# Reshaping a minibinder's interface with a bacterial HEPN domain protein

The starting design is a helical minibinder of 63 residues that rests its first and third helices against a bacterial HEPN domain-containing protein. All structures and binding effects described here are inferred by computation, not observed in experiments.

Target sequence: MKGYITKAKEKLHASGVLLRSGDYEDAVSRAYYVAFHAARAVLLTDGLVASTHQGVVNLFGLHFVRTGRFDKKFGRFLTNLKDERENSDYEIYTAIDKAVAKHAVQEAREFLKAVENYLKPFLQGG

Starting binder sequence: SMSPKQLLAKLFLNMLERGSSAEEFEKEAQKLLEEFKKEGKEEEARELEEVMPNQIEEFKKEQ

Along the binder's helix 1, Ala9, Phe12 and Leu13 gather around target Leu44. Binder Met2, Gln6 and Lys10 lie against target Phe122, while binder Leu16 and Glu17 meet the target's N-terminal region. From helix 3, Glu58 and Glu62 reach a patch formed by target Tyr4, Lys7 and Arg40. This design is the first running best, and mutations carry forward only when their design takes over that role.

## 1. Aspartate in place of Glu62

With aspartate in place of Glu62, predicted binding is essentially unchanged. The glutamate lies against target Tyr4 and forms salt bridges with Lys7 and Arg40. The shorter acid keeps the Tyr4 packing and the Arg40 bridge, and trades the Lys7 bridge for a hydrogen bond to Tyr4, apparently an even exchange. Glu62 stays.

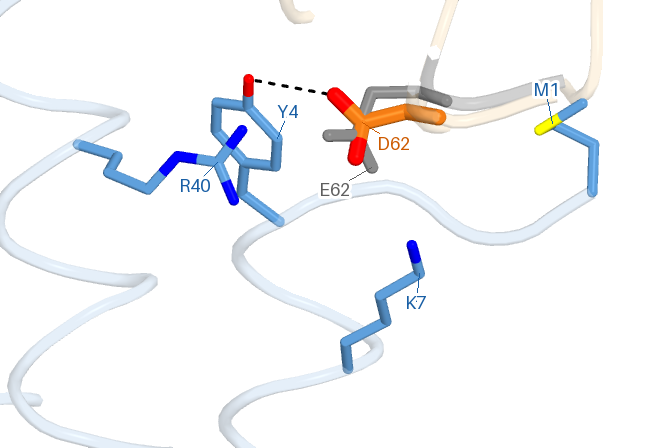
Aspartate (orange) in place of Glu62 (gray), with target Met1, Tyr4, Lys7 and Arg40 in blue. Each close-up shows one of several predicted models, with close polar atoms joined by dashes; the discussion ignores those that don't recur across predictions.

## 2. Methionine in place of Gln6

Methionine in place of Gln6 is predicted to diminish binding sharply. The glutamine, on helix 1, leans on target Phe122, whereas the mutant cannot be placed reliably on the target. Methionine usually suits an aromatic neighbor, so the contacts do not explain the loss.

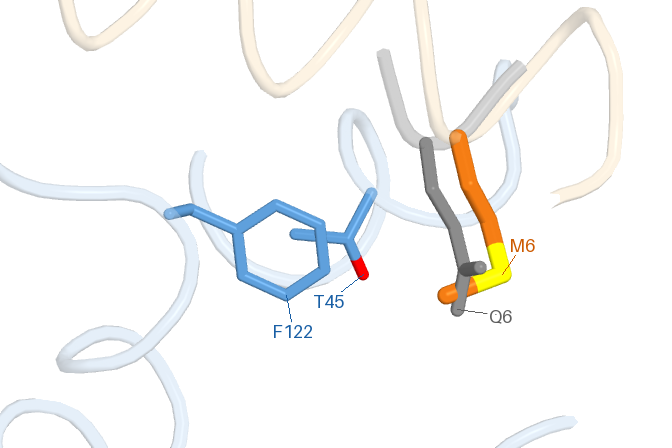
Methionine in place of Gln6, near target Thr45 and Phe122.

## 3. Valine in place of Met2

The design with valine in place of Met2 comes out far behind in the prediction. From the binder's opening loop, methionine covers target Pro121 and Phe122. No dependable binding mode emerges with valine, whose short, branched side chain may be unable to reach those rings.

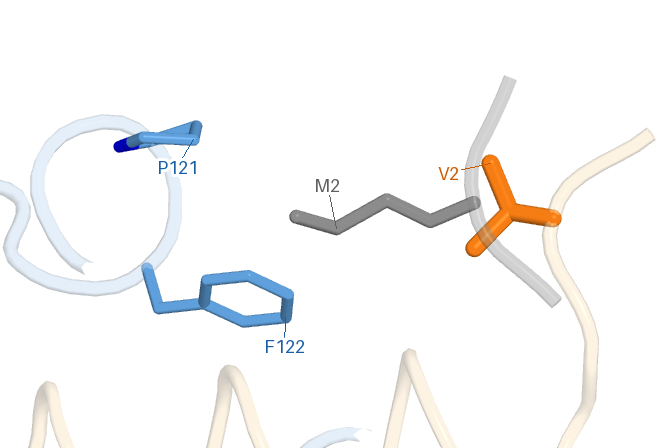
Valine in place of Met2, beside target Pro121 and Phe122.

## 4. Glutamine in place of Glu62

Glutamine in place of Glu62 is predicted to boost binding greatly. It still lies against target Tyr4, but a hydrogen bond to Lys7 replaces the salt bridges to Lys7 and Arg40. Since glutamate and aspartate fare alike, their shared charge may be the drawback: a neutral amide generally costs less to withdraw from water. This design becomes the running best.

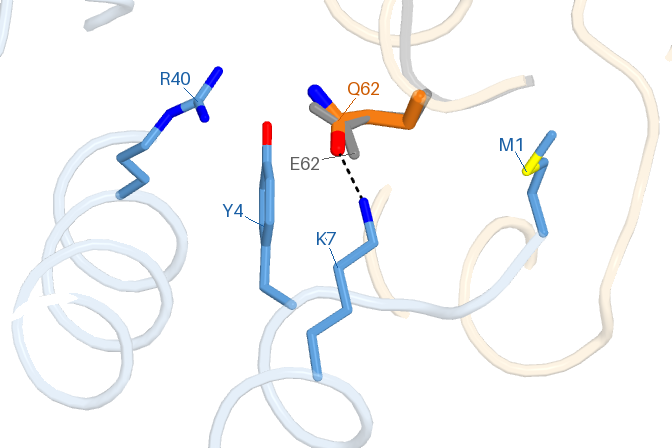
Glutamine in place of Glu62, with target Met1, Tyr4, Lys7 and Arg40.

## 5. Mutations at Phe12, Leu13 and Asn14

With arginine in place of Phe12, isoleucine in place of Leu13 and leucine in place of Asn14, predicted binding is much weaker. In the running best, Phe12 touches target Tyr4 and Leu44, Leu13 touches target Ala41 and Leu44, and Asn14 hydrogen-bonds to the target backbone at Phe122 and Gln124.

The mutant's placement is uncertain. Arginine brings charge to a hydrophobic patch, isoleucine shifts a branch point, and leucine's side chain cannot hydrogen-bond. Any of these could contribute.

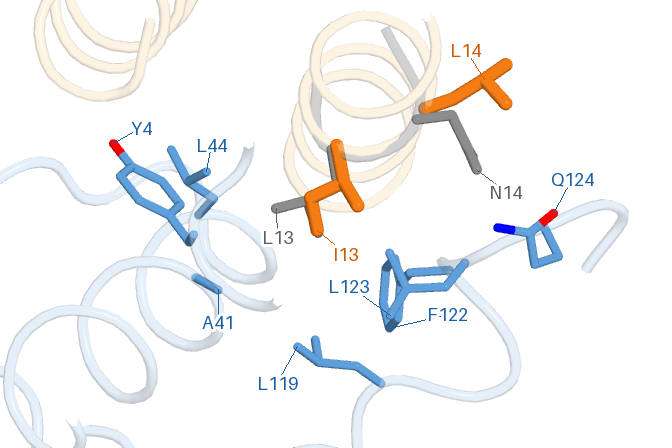
Leucine in place of Asn14 and isoleucine in place of Leu13, laid onto the earlier pose near target Ala41, Leu44, Phe122 and Gln124.

## 6. Tyrosine in place of Ala9

Given tyrosine in place of Ala9, the modelled interface deteriorates severely. Alanine nestles among target Leu44, Thr45 and Phe122. Tyrosine keeps these partners and adds target Leu119, and helix 3 picks up contacts too. However, binder Phe12 loses target Tyr4, and binder Leu13 loses target Ala41 and Leu44. The large ring probably wedges helix 1 away from packing that matters more than the additions.

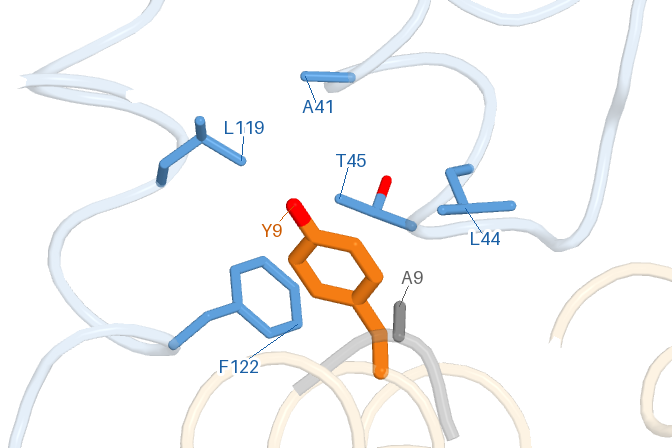
Tyrosine in place of Ala9, among target Ala41, Leu44, Thr45, Leu119 and Phe122.

## 7. Mutations at Met2, Asn14 and Gln62

Phenylalanine in place of Met2, glutamine in place of Asn14 and asparagine in place of Gln62 leave predicted binding about the same. Phe2 covers target Pro121 and Phe122 as methionine does. Gln14 keeps the hydrogen bonds to the target backbone and extends them to Gly125, while binder Lys10 gains bonds to the backbone of target Pro121 and Gln124. Asn62 retains target Tyr4 and Lys7, now hydrogen-bonding to both.

The extra bonds bring no net benefit, though opposing effects could be cancelling. None of these mutations is adopted here.

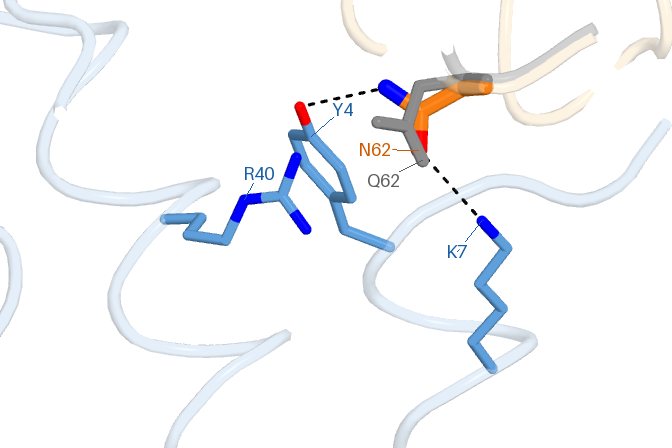
Asparagine in place of Gln62, with target Tyr4, Lys7 and Arg40.

## 8. Mutations at Ala9, Leu13 and Glu58

A design with serine in place of Ala9, glutamate in place of Leu13 and proline in place of Glu58 is predicted to bind far more weakly. It settles into no convincing arrangement. The first two mutations put polar groups where nonpolar ones meet target Leu44. Proline may distort helix 3, and it cannot reproduce Glu58's hydrogen bond to target Tyr4 or salt bridge with Arg40. This design alone cannot apportion the loss.

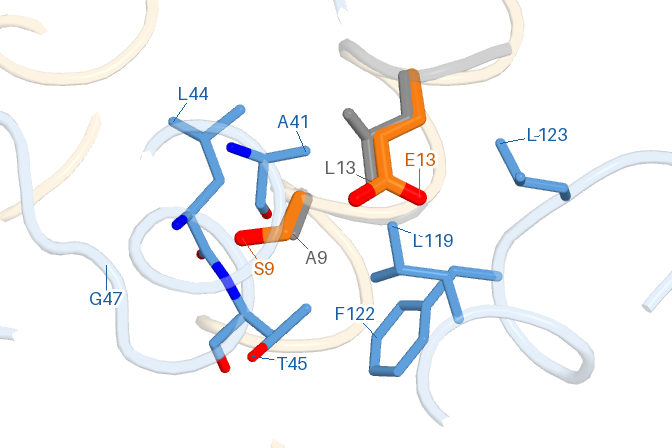
Glutamate in place of Leu13 and serine in place of Ala9, laid onto the earlier pose near target Ala41, Leu44, Thr45 and Phe122.

## 9. Mutations at Met2, Glu17 and Gln63

Serine in place of Met2, aspartate in place of Glu17 and isoleucine in place of Gln63 are together predicted to diminish binding greatly. Glu17 hydrogen-bonds to the backbone of target Ile5 and Thr6 and to the Thr6 side chain, while Gln63 only grazes target Met1. The mutant yields no trustworthy complex. Aspartate may fall short of glutamate's partners, and serine offers little surface to target Pro121 and Phe122, but neither effect is isolated.

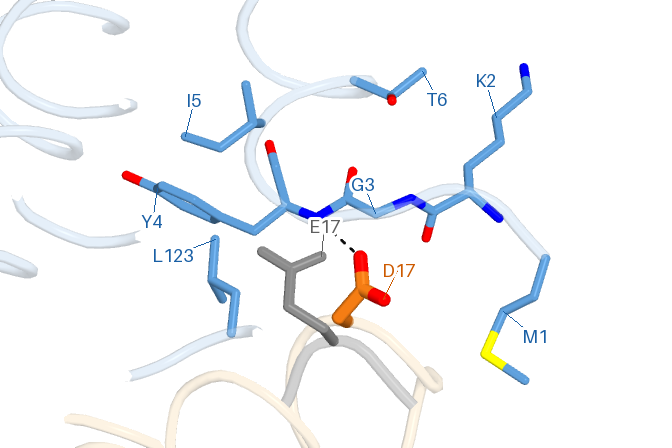
Aspartate in place of Glu17, near target Met1 through Thr6 and Leu123.

## 10. Glutamate in place of Leu13

On its own, glutamate in place of Leu13 makes predicted binding much weaker. Leucine sits against target Ala41 and Leu44, and the mutant has no well-defined position on the target. Burying a charge against these nonpolar side chains is probably too costly. This mutation could suffice to explain design 8, without showing that the other two there are harmless.

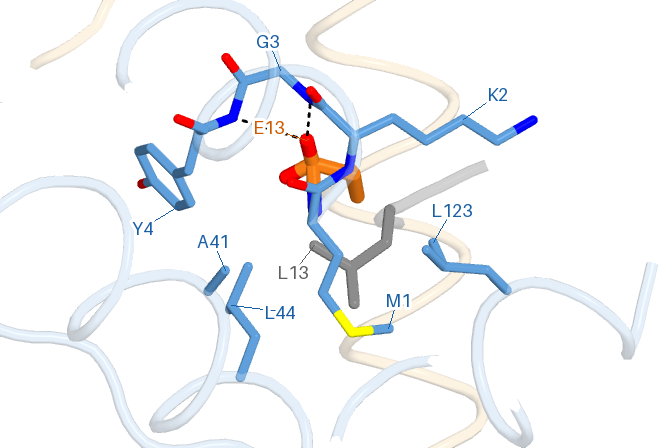
Glutamate in place of Leu13, with target Tyr4, Ala41, Leu44 and Leu123.

## 11. Asparagine in place of Gln63

With asparagine in place of Gln63, the design comes out behind in the prediction. Both amides, at the binder's very end, merely brush target Met1, so the contacts offer no explanation. Gln63 is retained.

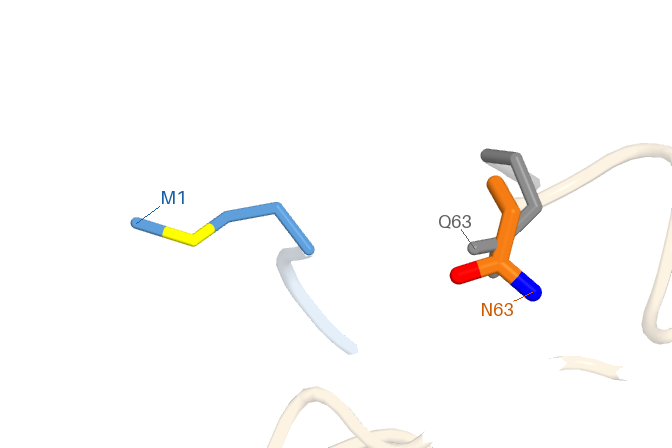
Asparagine in place of Gln63, beside target Met1.

## 12. Lysine in place of Glu17

The binder with lysine in place of Glu17 is predicted to bind much more weakly. The hydrogen bonds to target Ile5 and Thr6 disappear, leaving only glancing contact with target Met1 and Gly3. Glu17 meets the beginning of a target helix, where exposed backbone NH groups typically welcome a negative acceptor. Lysine, a positive donor, is probably a poor match for that site.

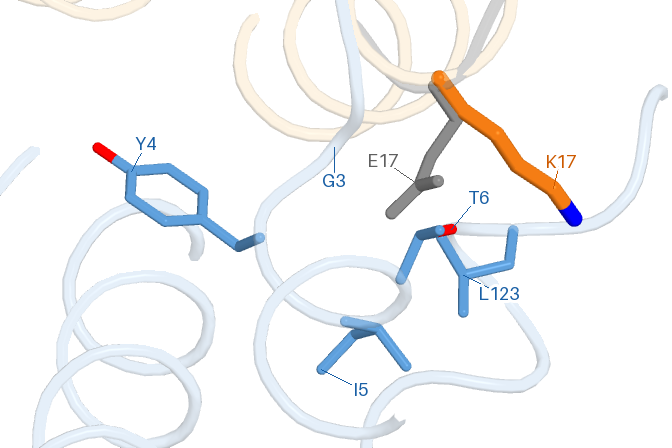
Lysine in place of Glu17, near target Gly3, Tyr4, Ile5, Thr6 and Leu123.

## 13. Glutamine in place of Leu16

With glutamine in place of Leu16, the modelled interface improves. Like leucine, this helix 1 glutamine rests on target Gly3 and Tyr4, but it also reaches Met1 and hydrogen-bonds to the Tyr4 backbone. Elsewhere, binder Phe59 gains contact with target Met1, and binder Glu58 loses its salt bridge with target Arg40.

An amide seems to suit this stretch because it can both pack and satisfy exposed backbone. The new running best carries Gln16 and Gln62.

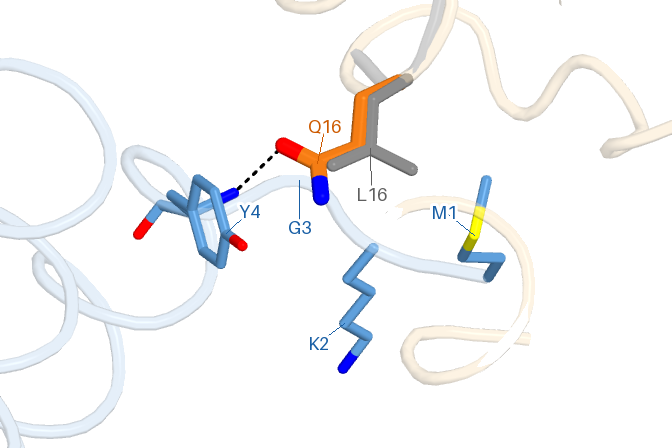
Glutamine in place of Leu16, with target Met1, Lys2, Gly3 and Tyr4.

## 14. Mutations at Val51, Asn54 and Phe59

Phenylalanine in place of Val51, phenylalanine in place of Asn54 and tyrosine in place of Phe59 put the design far behind in the prediction. The binder sits differently on the target. Position 51 moves from target Gly47 to Leu48, and position 54 from skimming target Val49 to lying against Leu59. Position 59 leaves target Met1 and scarcely reaches target Ser51. The added bulk on helix 3 may not fit the original arrangement, though no single mutation can be blamed.

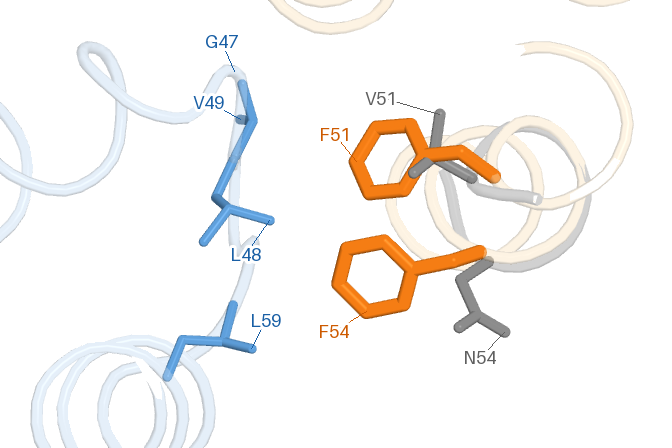
Phenylalanines in place of Asn54 and Val51, with the old binder laid onto the new pose near target Gly47, Leu48, Val49 and Leu59.

## 15. Mutations at Met2, Asn14 and Phe59

With phenylalanine in place of Met2, glutamine in place of Asn14 and tyrosine in place of Phe59, the design is predicted to bind more tightly. Phe2 keeps target Pro121 and Phe122, and Tyr59 keeps target Met1. Asn14 in the running best bonds only to the backbone of target Phe122, whereas Gln14 also bonds to that of Gln124 and touches Leu123. Binder Lys10 gains bonds to the target backbone at Pro121 and Gln124, as does Glu17 at Tyr4, while Gln63 loses target Met1.

A firmer hold on the target's C-terminal end is a plausible reason. Yet Phe2 and Gln14 bring no net gain in design 7, so credit belongs to the combination. All three mutations enter the running best.

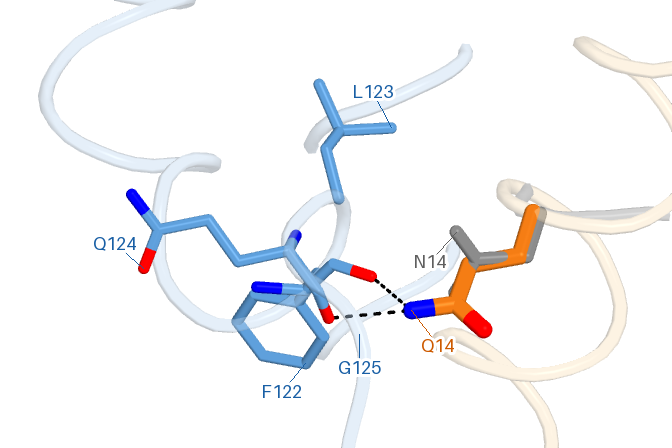
Glutamine in place of Asn14, beside target Phe122, Leu123, Gln124 and Gly125.

## 16. Mutations at Glu17, Gln55 and Glu58

With leucine in place of Glu17, histidine in place of Gln55 and glutamine in place of Glu58, predicted binding is weaker. Leu17 gives up the hydrogen bonds to target Tyr4, Ile5 and Thr6 and only skims Thr6 and Leu123. His55 keeps target Leu44 and adds Gly47. Gln58 retains target Tyr4 and Val49 but lacks the Arg40 salt bridge, which is present again in the running best. Binder Gln16 also stops packing against target Tyr4, while binder Lys5 and Gln63 gain contacts.

The lost bonds at position 17 are a likely cause, in line with design 12, but the effects are entangled. The running best stands.

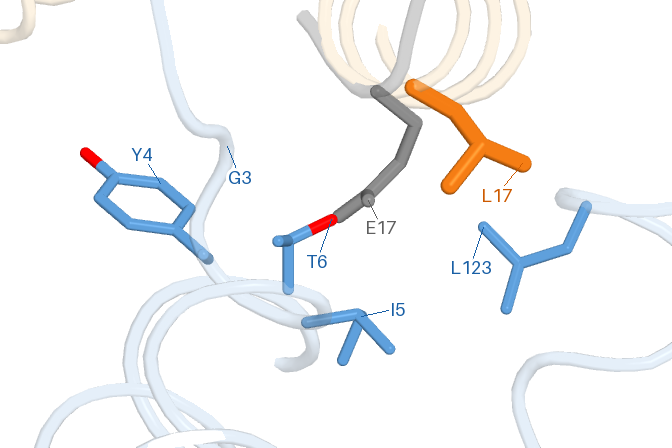
Leucine in place of Glu17, near target Gly3, Tyr4, Ile5, Thr6 and Leu123.

## The final design and what this target wants

Design 15 is the overall best, with far stronger predicted binding than the start and a confidently modelled interface. Its new residues are Phe2, Gln14, Gln16, Tyr59 and Gln62.

Final binder sequence: SFSPKQLLAKLFLQMQERGSSAEEFEKEAQKLLEEFKKEGKEEEARELEEVMPNQIEEYKKQQ

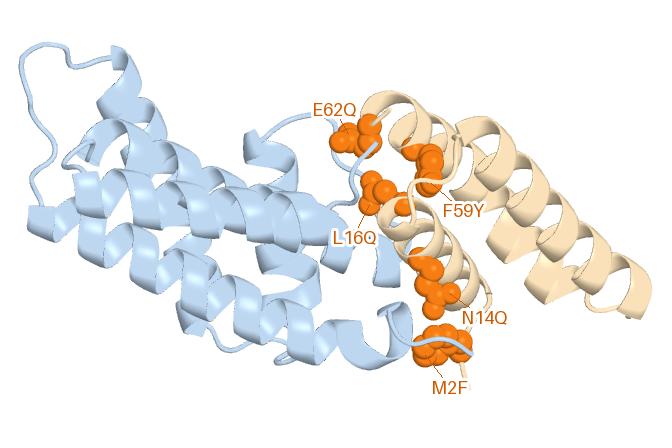
The whole final complex, with the target pale blue, the binder pale orange and the side chains that differ from the start as orange spheres.

The predictions favor a close-fitting nonpolar center on helix 1: a small Ala9, with Phe12 and Leu13 around target Leu44. Beside target Phe122, they favor keeping Gln6 and placing a large hydrophobic side chain, methionine or phenylalanine, at position 2.

Around that center, they favor polar side chains that reach the target's backbone. Glu17 meets the helix start at target Ile5 and Thr6, and Gln16 bonds to target Tyr4. Gln14 and Lys10 hold the target's C-terminal end, although their individual worth is untested. On helix 3, neutral glutamine at position 62 is preferred to an acid despite the nearby target Lys7 and Arg40, with Glu58 remaining to pair with Arg40.

The predictions argue against a bulky ring at position 9, an acid at 13, a positive charge at 17, valine at 2, methionine at 6 and, less certainly, aromatic rings at 51 and 54. They tend to favor added contacts only when the central packing is preserved.